Client: The site is a mostly helical patch where leucine and phenylalanine lie among threonines, an arginine and a glutamate. How does an antibody cover the greasy parts while accommodating the charges?

Consultant: That is the problem this HEPN domain-containing protein from Cyanophyceae poses. Every structure and binding effect here is computed, based on how a prediction model judges the interface, and none is measured.

Client: The target sequence is: MDKAKRTLVQFWLKKSQRDLTAAQKLAQELPDIAIYHCQQAAEKALKGFLVLHDTNPGDTHNINTLVRLASTFKPELAAVLKEAGYLSQYNQTYRYPMESTEDFNPTPGELKKADKLASDVYKNVIDSLPADITGN

The starting Fv, with heavy chain (HC) and light chain (LC) each numbered sequentially, is: VH: EVQLQQPGPVLVKPGPSVKISCKASGFTLTDYFIHWVKQSHGKSLEWIGLVDPDVGFIYYNQQFKGKATLTVDTSSSTAYMDLNSLTSEDSAVYYCTRLSFDTFLMDVWGTGTTVTVSS VL: QIVLTQSPALMAASPGEKVTITCSVSSSISTKFLHWYQQKSETSPKPWIYGTSNLVSGVPVRFSGSGSGTSYSLTISSMEAEDAATYYCQQVHQPPRTFGGGTKLEIK

Co-folded model of the target and the binder:
Amino acid sequence: MDKAKRTLVQFWLKKSQRDLTAAQKLAQELPDIAIYHCQQAAEKALKGFLVLHDTNPGDTHNINTLVRLASTFKPELAAVLKEAGYLSQYNQTYRYPMESTEDFNPTPGELKKADKLASDVYKNVIDSLPADITGN
Amino acid sequence: EVQLQQPGPVLVKPGPSVKISCKASGFTLTDYFIHWVKQSHGKSLEWIGLVDPDVGFIYYNQQFKGKATLTVDTSSSTAYMDLNSLTSEDSAVYYCTRLSFDTFLMDVWGTGTTVTVSS
Amino acid sequence: QIVLTQSPALMAASPGEKVTITCSVSSSISTKFLHWYQQKSETSPKPWIYGTSNLVSGVPVRFSGSGSGTSYSLTISSMEAEDAATYYCQQVHQPPRTFGGGTKLEIK
């Protein structure tokens, strides 16, 4: 694997980790923004995994799509991340008001679930990567 | 009811290409990966590759890169495989299959297309 | 890539006889990702057993599968004429997805 690809994978993972940190820091005061960062963290972790495998998923924000693409290379990863698709809705749900919008913020339960799923995606992606990528 | 329909036998000469269709019915094509498999002389099964119709992702077995080209037309619910530069070694039965993401089983197989390349 | 070696390549069994077909895998794989297909002459392969031991719906209960690591098997407790077919194992643990060479089972 060439150095440029390794660096790009590492940048995706670092950006994913920064989204997790942002979600945690914003959870109390800006839960609508925090939950968006949960979706972004999962998306970026999976995109980093796919870059390692020379796979370009395009502009998708659908976490199920990304997990299914990743399953091409590590089907066990897809098995443990079956519920991660729940995060896909938060790419838009609390960012873009709609005519039927009644809730400004996710519930605390929604945010807790999203944080857990995003953390699980990040962790399982890291665990699926070679040590020379993750520094372990 | 869930089906992958392929054309019947094709007799072709060496050199040109052949395009094999795989028409999906009874399910939403974009919810699944479509895989292609070669069966030589009714014995060995070889995985050719896959397409994800939802995002246009294509992944080939290294042995078939340059030989096979996979495409999809989502408006007609049809996947396609092109075999180029035909030789007698390409004579085989070709299947398209649907992958189950719950089990990773090829749970639906196409009807198969026999390609015969004769001089 | 992961090589699957089936044994025997060809066998015959009398009605009522116990049949065991083996699939040897060149490196250890998860039991979740070893599958079996049945193929009768002039037809497409049919999914038969998934995840080593789970029967596909409609498969007779006389069939079973077992194994772990590098050694897997398909067993028919009592052979019937309709079981005459070729059986293929497949691994989907990692790409390229590979198949065994097949075991042709005939009725005596």
């Amino acid at each position: 694997m060439d150095k440029a690809k390794r660096t790009l994978v590492q940048f995706w993972l670092k950006k994913s980790q920064r989204d997790l940190t942002a979600a945690q820091k914003l959870a109390q005061e800006l839960p609508d923004i925090a939950i968006y960062h949960c979706q972004q963290a999962a998306e970026k972790a999976l995109k980093g995994f796919l870059v390692l495998h020379d796979t370009n998923p395009g502009d998708t924000h659908n976490i199920n799509t990304l997990v299914r693409l990743a399953s091409t290379f590590k089907p066990e990863l897809a098995a443990v991340l079956k519920e991660a698709g729940y995060l896909s809705q938060y790419n838009q749900t609390y960012r873009y008001p709609m005519e039927s919008t009644e809730d400004f913020n996710p519930t605390p339960g929604e945010l807790k679930k999203a944080d857990k799923l995003a953390s699980d995606v990040y962790k399982n992606v890291i665990d699926s990567l070679p040590a020379d990528i993750t520094g372990n | 009811e869930v089906q992958l329909q392929q054309p019947g036998p094709v007799l072709v000469k060496p050199g040109p290409s052949v395009k094999i269709s795989c028409k999906a019915s009874g399910f939403t094509l974009t919810d699944y990966f479509i895989h292609w498999v070669k069966q030589s002389h009714g014995k060995s099964l070889e995985w050719i590759g896959l397409v994800d119709p939802d995002v246009g992702f294509i992944y080939y077995n290294q042995q078939f890169k340059g030989k096979a080209t996979l495409t999809v037309d989502t408006s007609s619910s049809t996947a396609y495989m092109d075999l180029n530069s035909l030789t007698s070694e390409d004579s085989a039965v070709y299947y398209c299959t649907r992958l189950s993401f719950d089990t990773f089983l090829m749970d639906v197989w196409g009807t198969g297309t026999t390609v015969t390349v004769s001089s | 890539q992961i090589v699957l070696t089936q044994s025997p390549a060809l066998m015959a069994a009398s009605p009522g006889e116990k049949v065991t077909i083996t699939c040897s895998v060149s490196s250890s794989i998860s039991t979740k990702f070893l599958h079996w297909y049945q193929q009768k002459s002039e037809t497409s392969p049919k999914p038969w057993i998934y995840g080593t031991s789970n029967l596909v719906s409609g498969v007779p209960v006389r069939f079973s599968g077992s194994g772990s690591g590098t050694s897997y098997s398909l067993t028919i407790s009592s052979m019937e004429a309709e079981d005459a077919a070729t059986y293929y194992c497949q691994q989907v643990h990692q790409p390229p997805r590979t198949f065994g060479g097949g075991t042709k089972l005939e009725i005596k």

With that as the template, what does HC L50M+Y59H with LC R97L do?

Consultant: HC Y59 rests on target T72 and F73, while HC L50 grazes T72 and LC R97 grazes S71 and T72. Predicted affinity falls sharply, and no reliable pose emerges. Less aromatic cover for F73 may contribute, but the three mutations can't be separated.

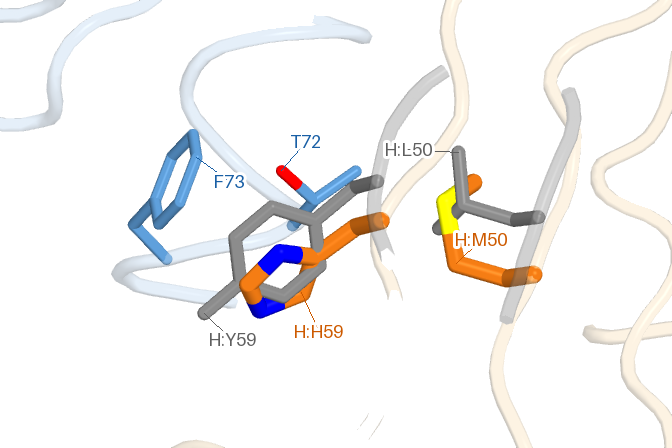
HC Y59H and L50M by target T72 and F73, with old side chains gray, new ones orange and target residues blue. In every panel, a dashed line is a polar contact in that particular model; the discussion ignores those that don't recur across predictions.

Client: What about HC F57S with LC F33W+R97Q?

Consultant: HC F57, in CDR-H2, lies against target T55, L69, T72 and F73, LC F33 covers P75 and E76, and LC R97 is again at the margin. There is a large decrease in predicted affinity, with no dependable pose. Serine probably leaves the hydrophobic patch bare, though either LC mutation could also hurt.

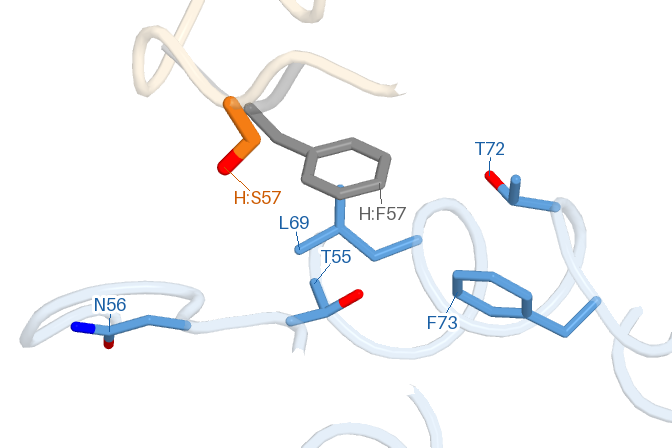
HC F57S, overlaid on the earlier pose, with target T55, L69, T72 and F73.

Client: And HC D52E+D102E with LC P95L?

Consultant: HC D52 touches target L69, HC D102 has no lasting contact, and LC P95, in CDR-L3, meets F73. Predicted affinity rises greatly, making this the template. HC E52 stays on L69, and LC L95 reaches both T72 and F73. HC D31 gains a salt bridge to target R68 and HC D54 packs against T65, while HC V55 trades L69 for T60 and HC Y59 loses T72. Leucine plausibly fills the nonpolar space better, but the credit belongs to the set.

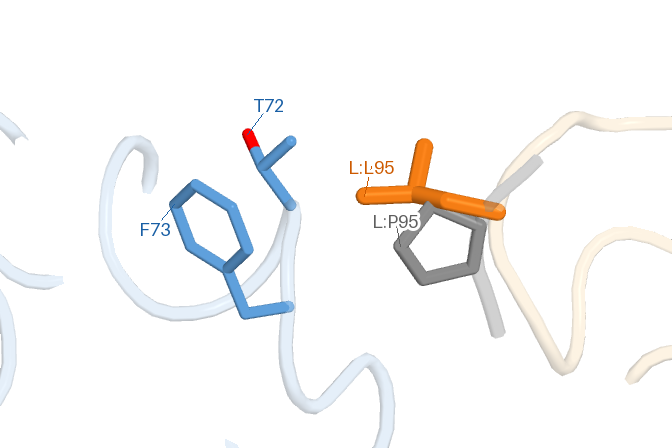
LC P95L beside target T72 and F73.

Client: How does HC L105G fare?

Consultant: HC L105, in CDR-H3, makes no steady contact with the target. Predicted affinity increases, so the glycine joins the template. It makes no contact either, and the HC D31 salt bridge and HC D54 packing disappear. The contacts don't explain the gain; perhaps the loop settles more easily.

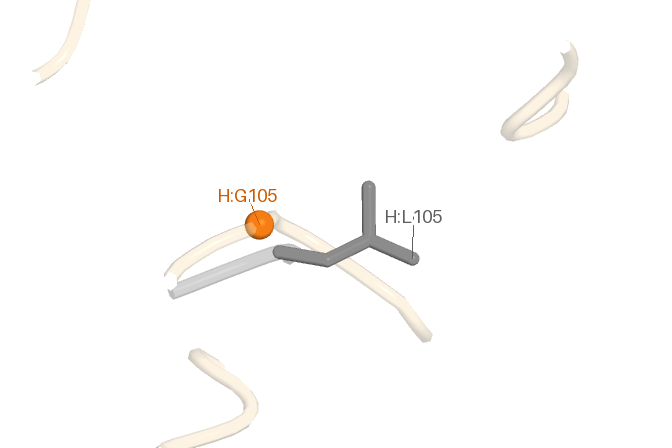
HC L105G, with no target residue near enough to draw.

Client: What happens with HC F33K and LC F33N+L95V?

Consultant: HC F33, in CDR-H1, sits on target R68 and L69, LC F33 on P75 and E76, and LC L95 on T72 and F73. This round brings a steep fall in predicted affinity and no trustworthy pose. Lysine could repel R68, and both LC mutations remove nonpolar surface.

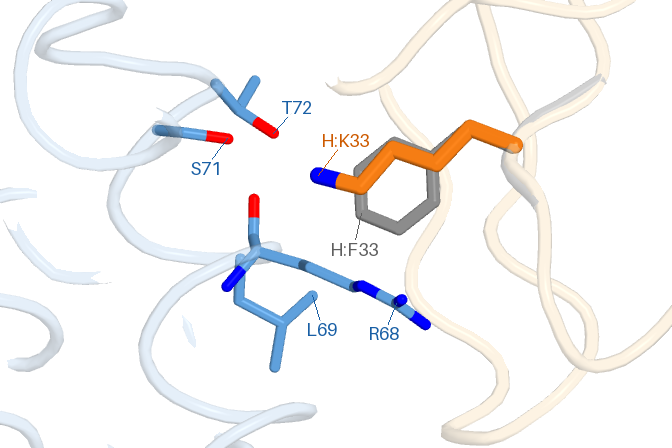
HC F33K, overlaid on the earlier pose, with target R68, L69, S71 and T72.

Client: And LC S30N?

Consultant: LC S30, in CDR-L1, only brushes target E76. Predicted affinity is essentially unchanged, and the template stays. Asparagine brushes E76 just as lightly, which suggests that this edge position asks little of a small polar residue.

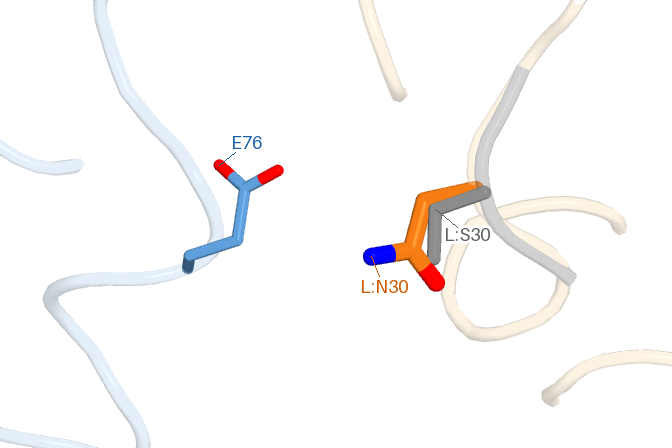
LC S30N near target E76.

Client: What of HC F33L+E52D with LC L95Y?

Consultant: HC F33 contacts target R68 and L69, HC E52 contacts L69, and LC L95 contacts T72 and F73. Predicted affinity decreases heavily, and the complex can't be placed with confidence. Tyrosine may be too bulky for the leucine's space, but it arrives with a lost HC ring and a return to the starting aspartate, so the cause is uncertain.

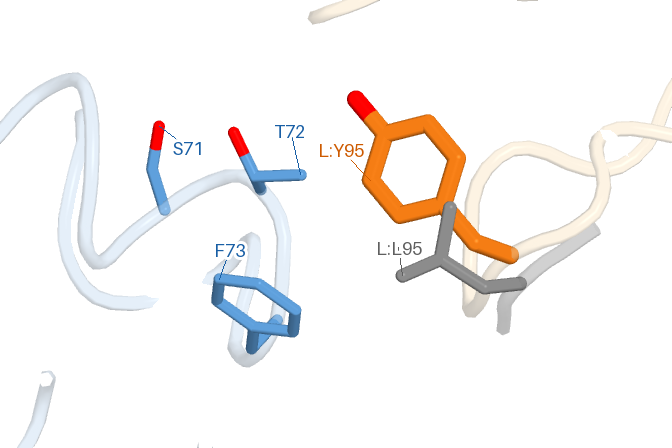
LC L95Y, overlaid on the earlier pose, with target S71, T72 and F73.

Client: What does HC F57K do alone?

Consultant: In the template, that ring spans target T55, L69 and F73. Predicted affinity falls a long way, leaving no convincing pose. Lysine offers a flexible chain and a charge where this largely nonpolar patch seems to want a broad hydrophobic face.

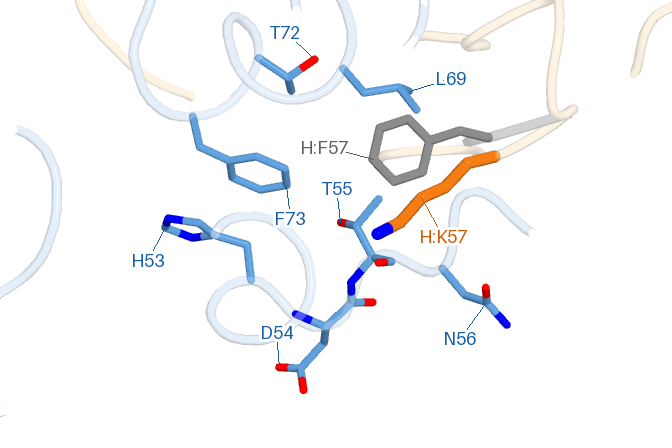
HC F57K, overlaid on the earlier pose, with target T55, L69, T72 and F73.

Client: How about HC F57L with LC S30R+F33L?

Consultant: HC F57 covers target T55, L69 and F73, LC S30 skims E76, and LC F33 lies on P75 and E76. The result is a large fall in predicted affinity. HC L57 keeps L69 but exchanges T55 and F73 for N56 and P57, and LC L33 holds only P75. LC L95 loses F73, and LC R97 loses a hydrogen bond to the T72 backbone. Salt bridges form from LC R30 to E76 and HC D31 to R68, along with hydrogen bonds from HC T30 to R68 and HC D54 to N62. These polar gains apparently can't replace the packing around F73.

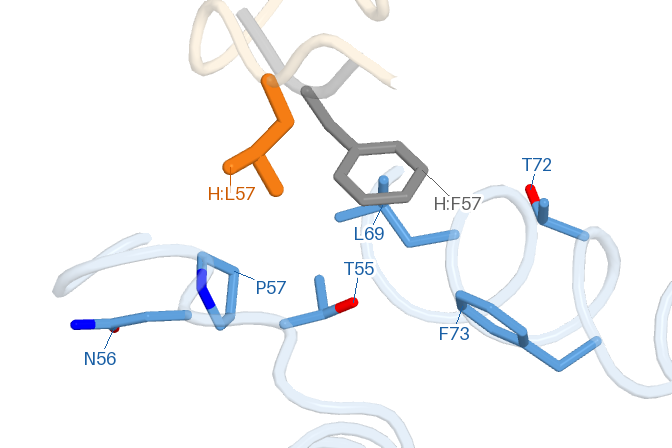
HC F57L among target T55, N56, P57, L69, T72 and F73.

Client: And HC F33H by itself?

Consultant: The phenylalanine leans on target R68 and L69. Predicted affinity rises, and the template takes the histidine. HC H33 packs against R68 only, while the HC D31 salt bridge to R68 and the HC D54 packing on T65 return. A smaller, more polar ring may keep a flat face against the arginine while letting the aspartate approach.

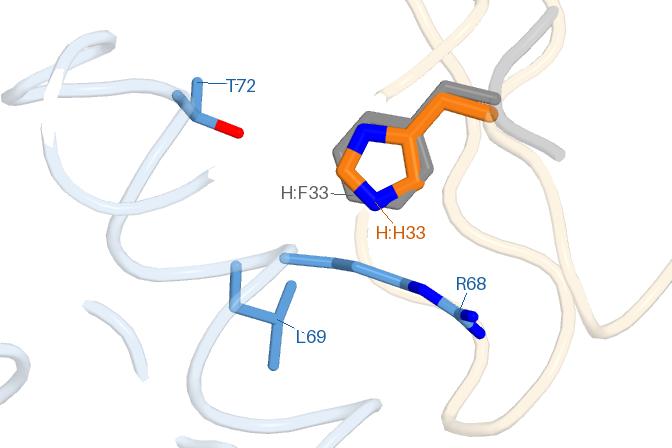
HC F33H with target R68, L69 and T72.

Client: What follows from HC H33M+F101D with LC H93D?

Consultant: HC H33 and F101 both pack against target R68, and LC H93 just reaches P75. Predicted affinity decreases. HC M33 touches R68 and L69, but HC D101 leaves R68 and merely grazes A78, and LC D93 sits near the like-charged E76. R68 swaps its salt bridge from HC D31 to HC E52 and gains a backbone hydrogen bond from HC T30. Losing the rings around R68 and crowding two acids together are both plausible costs.

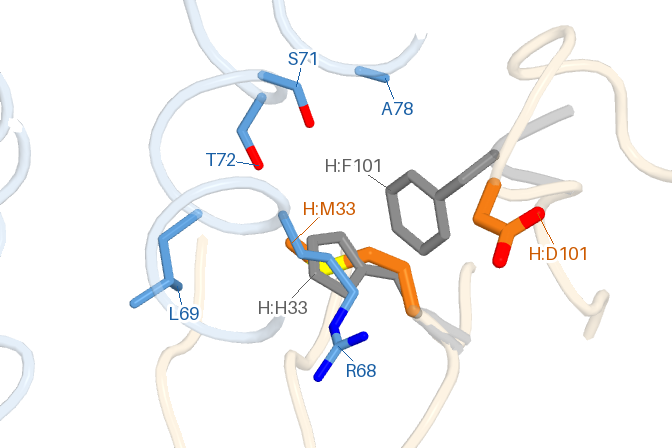
HC H33M and F101D with target R68, L69, S71, T72 and A78.

Client: What about HC D31T?

Consultant: HC D31, in CDR-H1, holds target R68 through a backbone hydrogen bond and a salt bridge. Predicted affinity falls steeply. The antibody adopts a different pose, in which the threonine has no steady contact. The aspartate probably helps orient the binder, though its salt bridge can't be the whole story, since HC L105G did well without it.

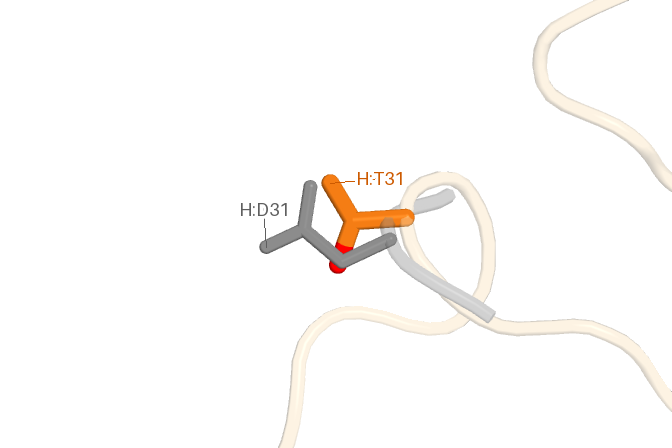
HC D31T, with the old binder overlaid on the new pose and no target residue near enough to draw.

Client: And HC D31S+F101D+F104L?

Consultant: HC D31 and F101 engage target R68, while HC F104, in CDR-H3, covers S71, P75 and A78. The decrease in predicted affinity is large. HC S31 keeps the backbone hydrogen bond but not the salt bridge, HC D101 hardly reaches A78, and HC L104 loses S71. R68 gains hydrogen bonds with HC T30 and H33 and a salt bridge with HC E52. Again, new polar contacts seem not to repay lost aromatic packing, although no single mutation can be blamed.

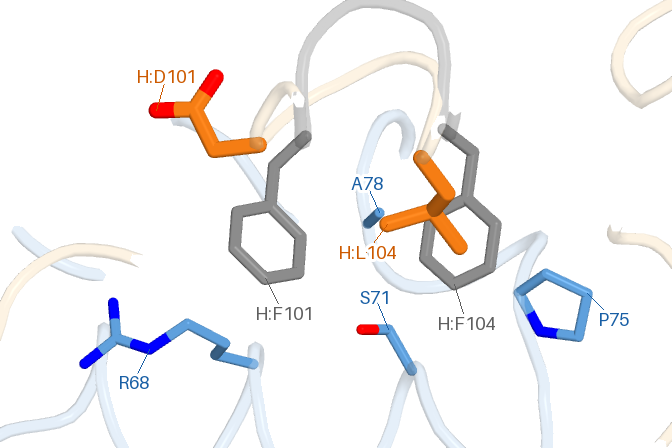
HC F104L and F101D with target R68, S71, P75 and A78.

Client: What does HC F57H give?

Consultant: It replaces the ring lying across target T55, L69 and F73. Predicted affinity decreases sharply, and no credible pose is found. Aromatic character alone seems insufficient here: histidine is probably too small and polar for this patch.

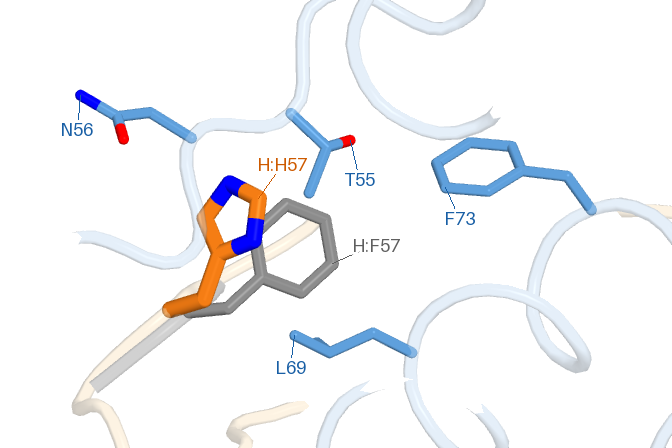
HC F57H, overlaid on the earlier pose, with target T55, N56, L69 and F73.

Client: And HC F104G?

Consultant: HC F104 rests on target S71, P75 and A78. Predicted affinity falls, though less drastically than with HC F57H. Glycine makes no lasting contact, and HC F57 also loses F73. The ring likely supplies its own packing and helps steady the wider interface.

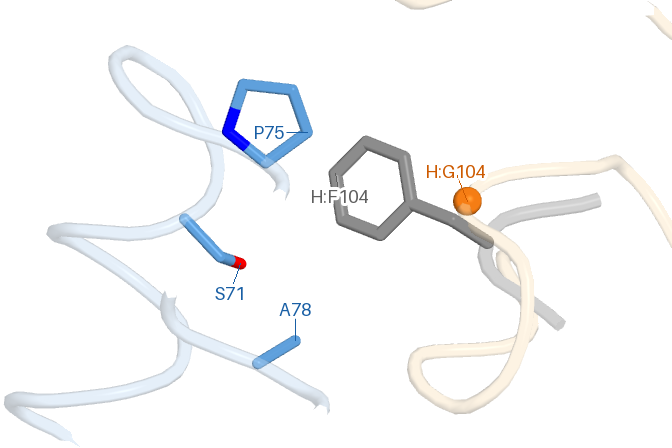
HC F104G with target S71, P75 and A78.

Client: Which design comes out best overall?

Consultant: The template carrying HC F33H+D52E+D102E+L105G and LC P95L. Its predicted affinity is far above that of the starting Fv, and its interface is modelled with confidence.

Its sequence is: VH: EVQLQQPGPVLVKPGPSVKISCKASGFTLTDYHIHWVKQSHGKSLEWIGLVEPDVGFIYYNQQFKGKATLTVDTSSSTAYMDLNSLTSEDSAVYYCTRLSFETFGMDVWGTGTTVTVSS VL: QIVLTQSPALMAASPGEKVTITCSVSSSISTKFLHWYQQKSETSPKPWIYGTSNLVSGVPVRFSGSGSGTSYSLTISSMEAEDAATYYCQQVHQLPRTFGGGTKLEIK

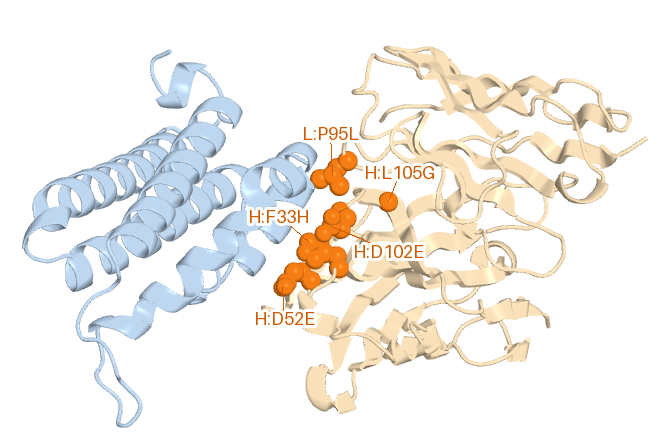
The whole final complex, with the target pale blue, the binder pale orange and side chains that differ from the start as orange spheres.

Client: So what does this target want from a binder?

Consultant: The predictions favor hydrophobic cover over target L69, T72 and F73, with phenylalanine at HC 57, supported by HC Y59 and LC L95. Around target R68 they favor aspartate at HC 31 and flat rings at HC 33 and 101, with histidine preferred to phenylalanine at 33. HC F104 and LC F33 cover the region around target P75, while HC D54 hydrogen-bonds to T65 and LC R97 to the T72 backbone. Away from the contacts, glycine is favored over leucine at HC 105.

The clearest things to avoid are a charged or polar residue at HC 57, threonine at HC 31 and removal of the HC 104 side chain. Combined mutations also caution against placing an acid beside target E76, or giving up aromatic packing for extra salt bridges and hydrogen bonds.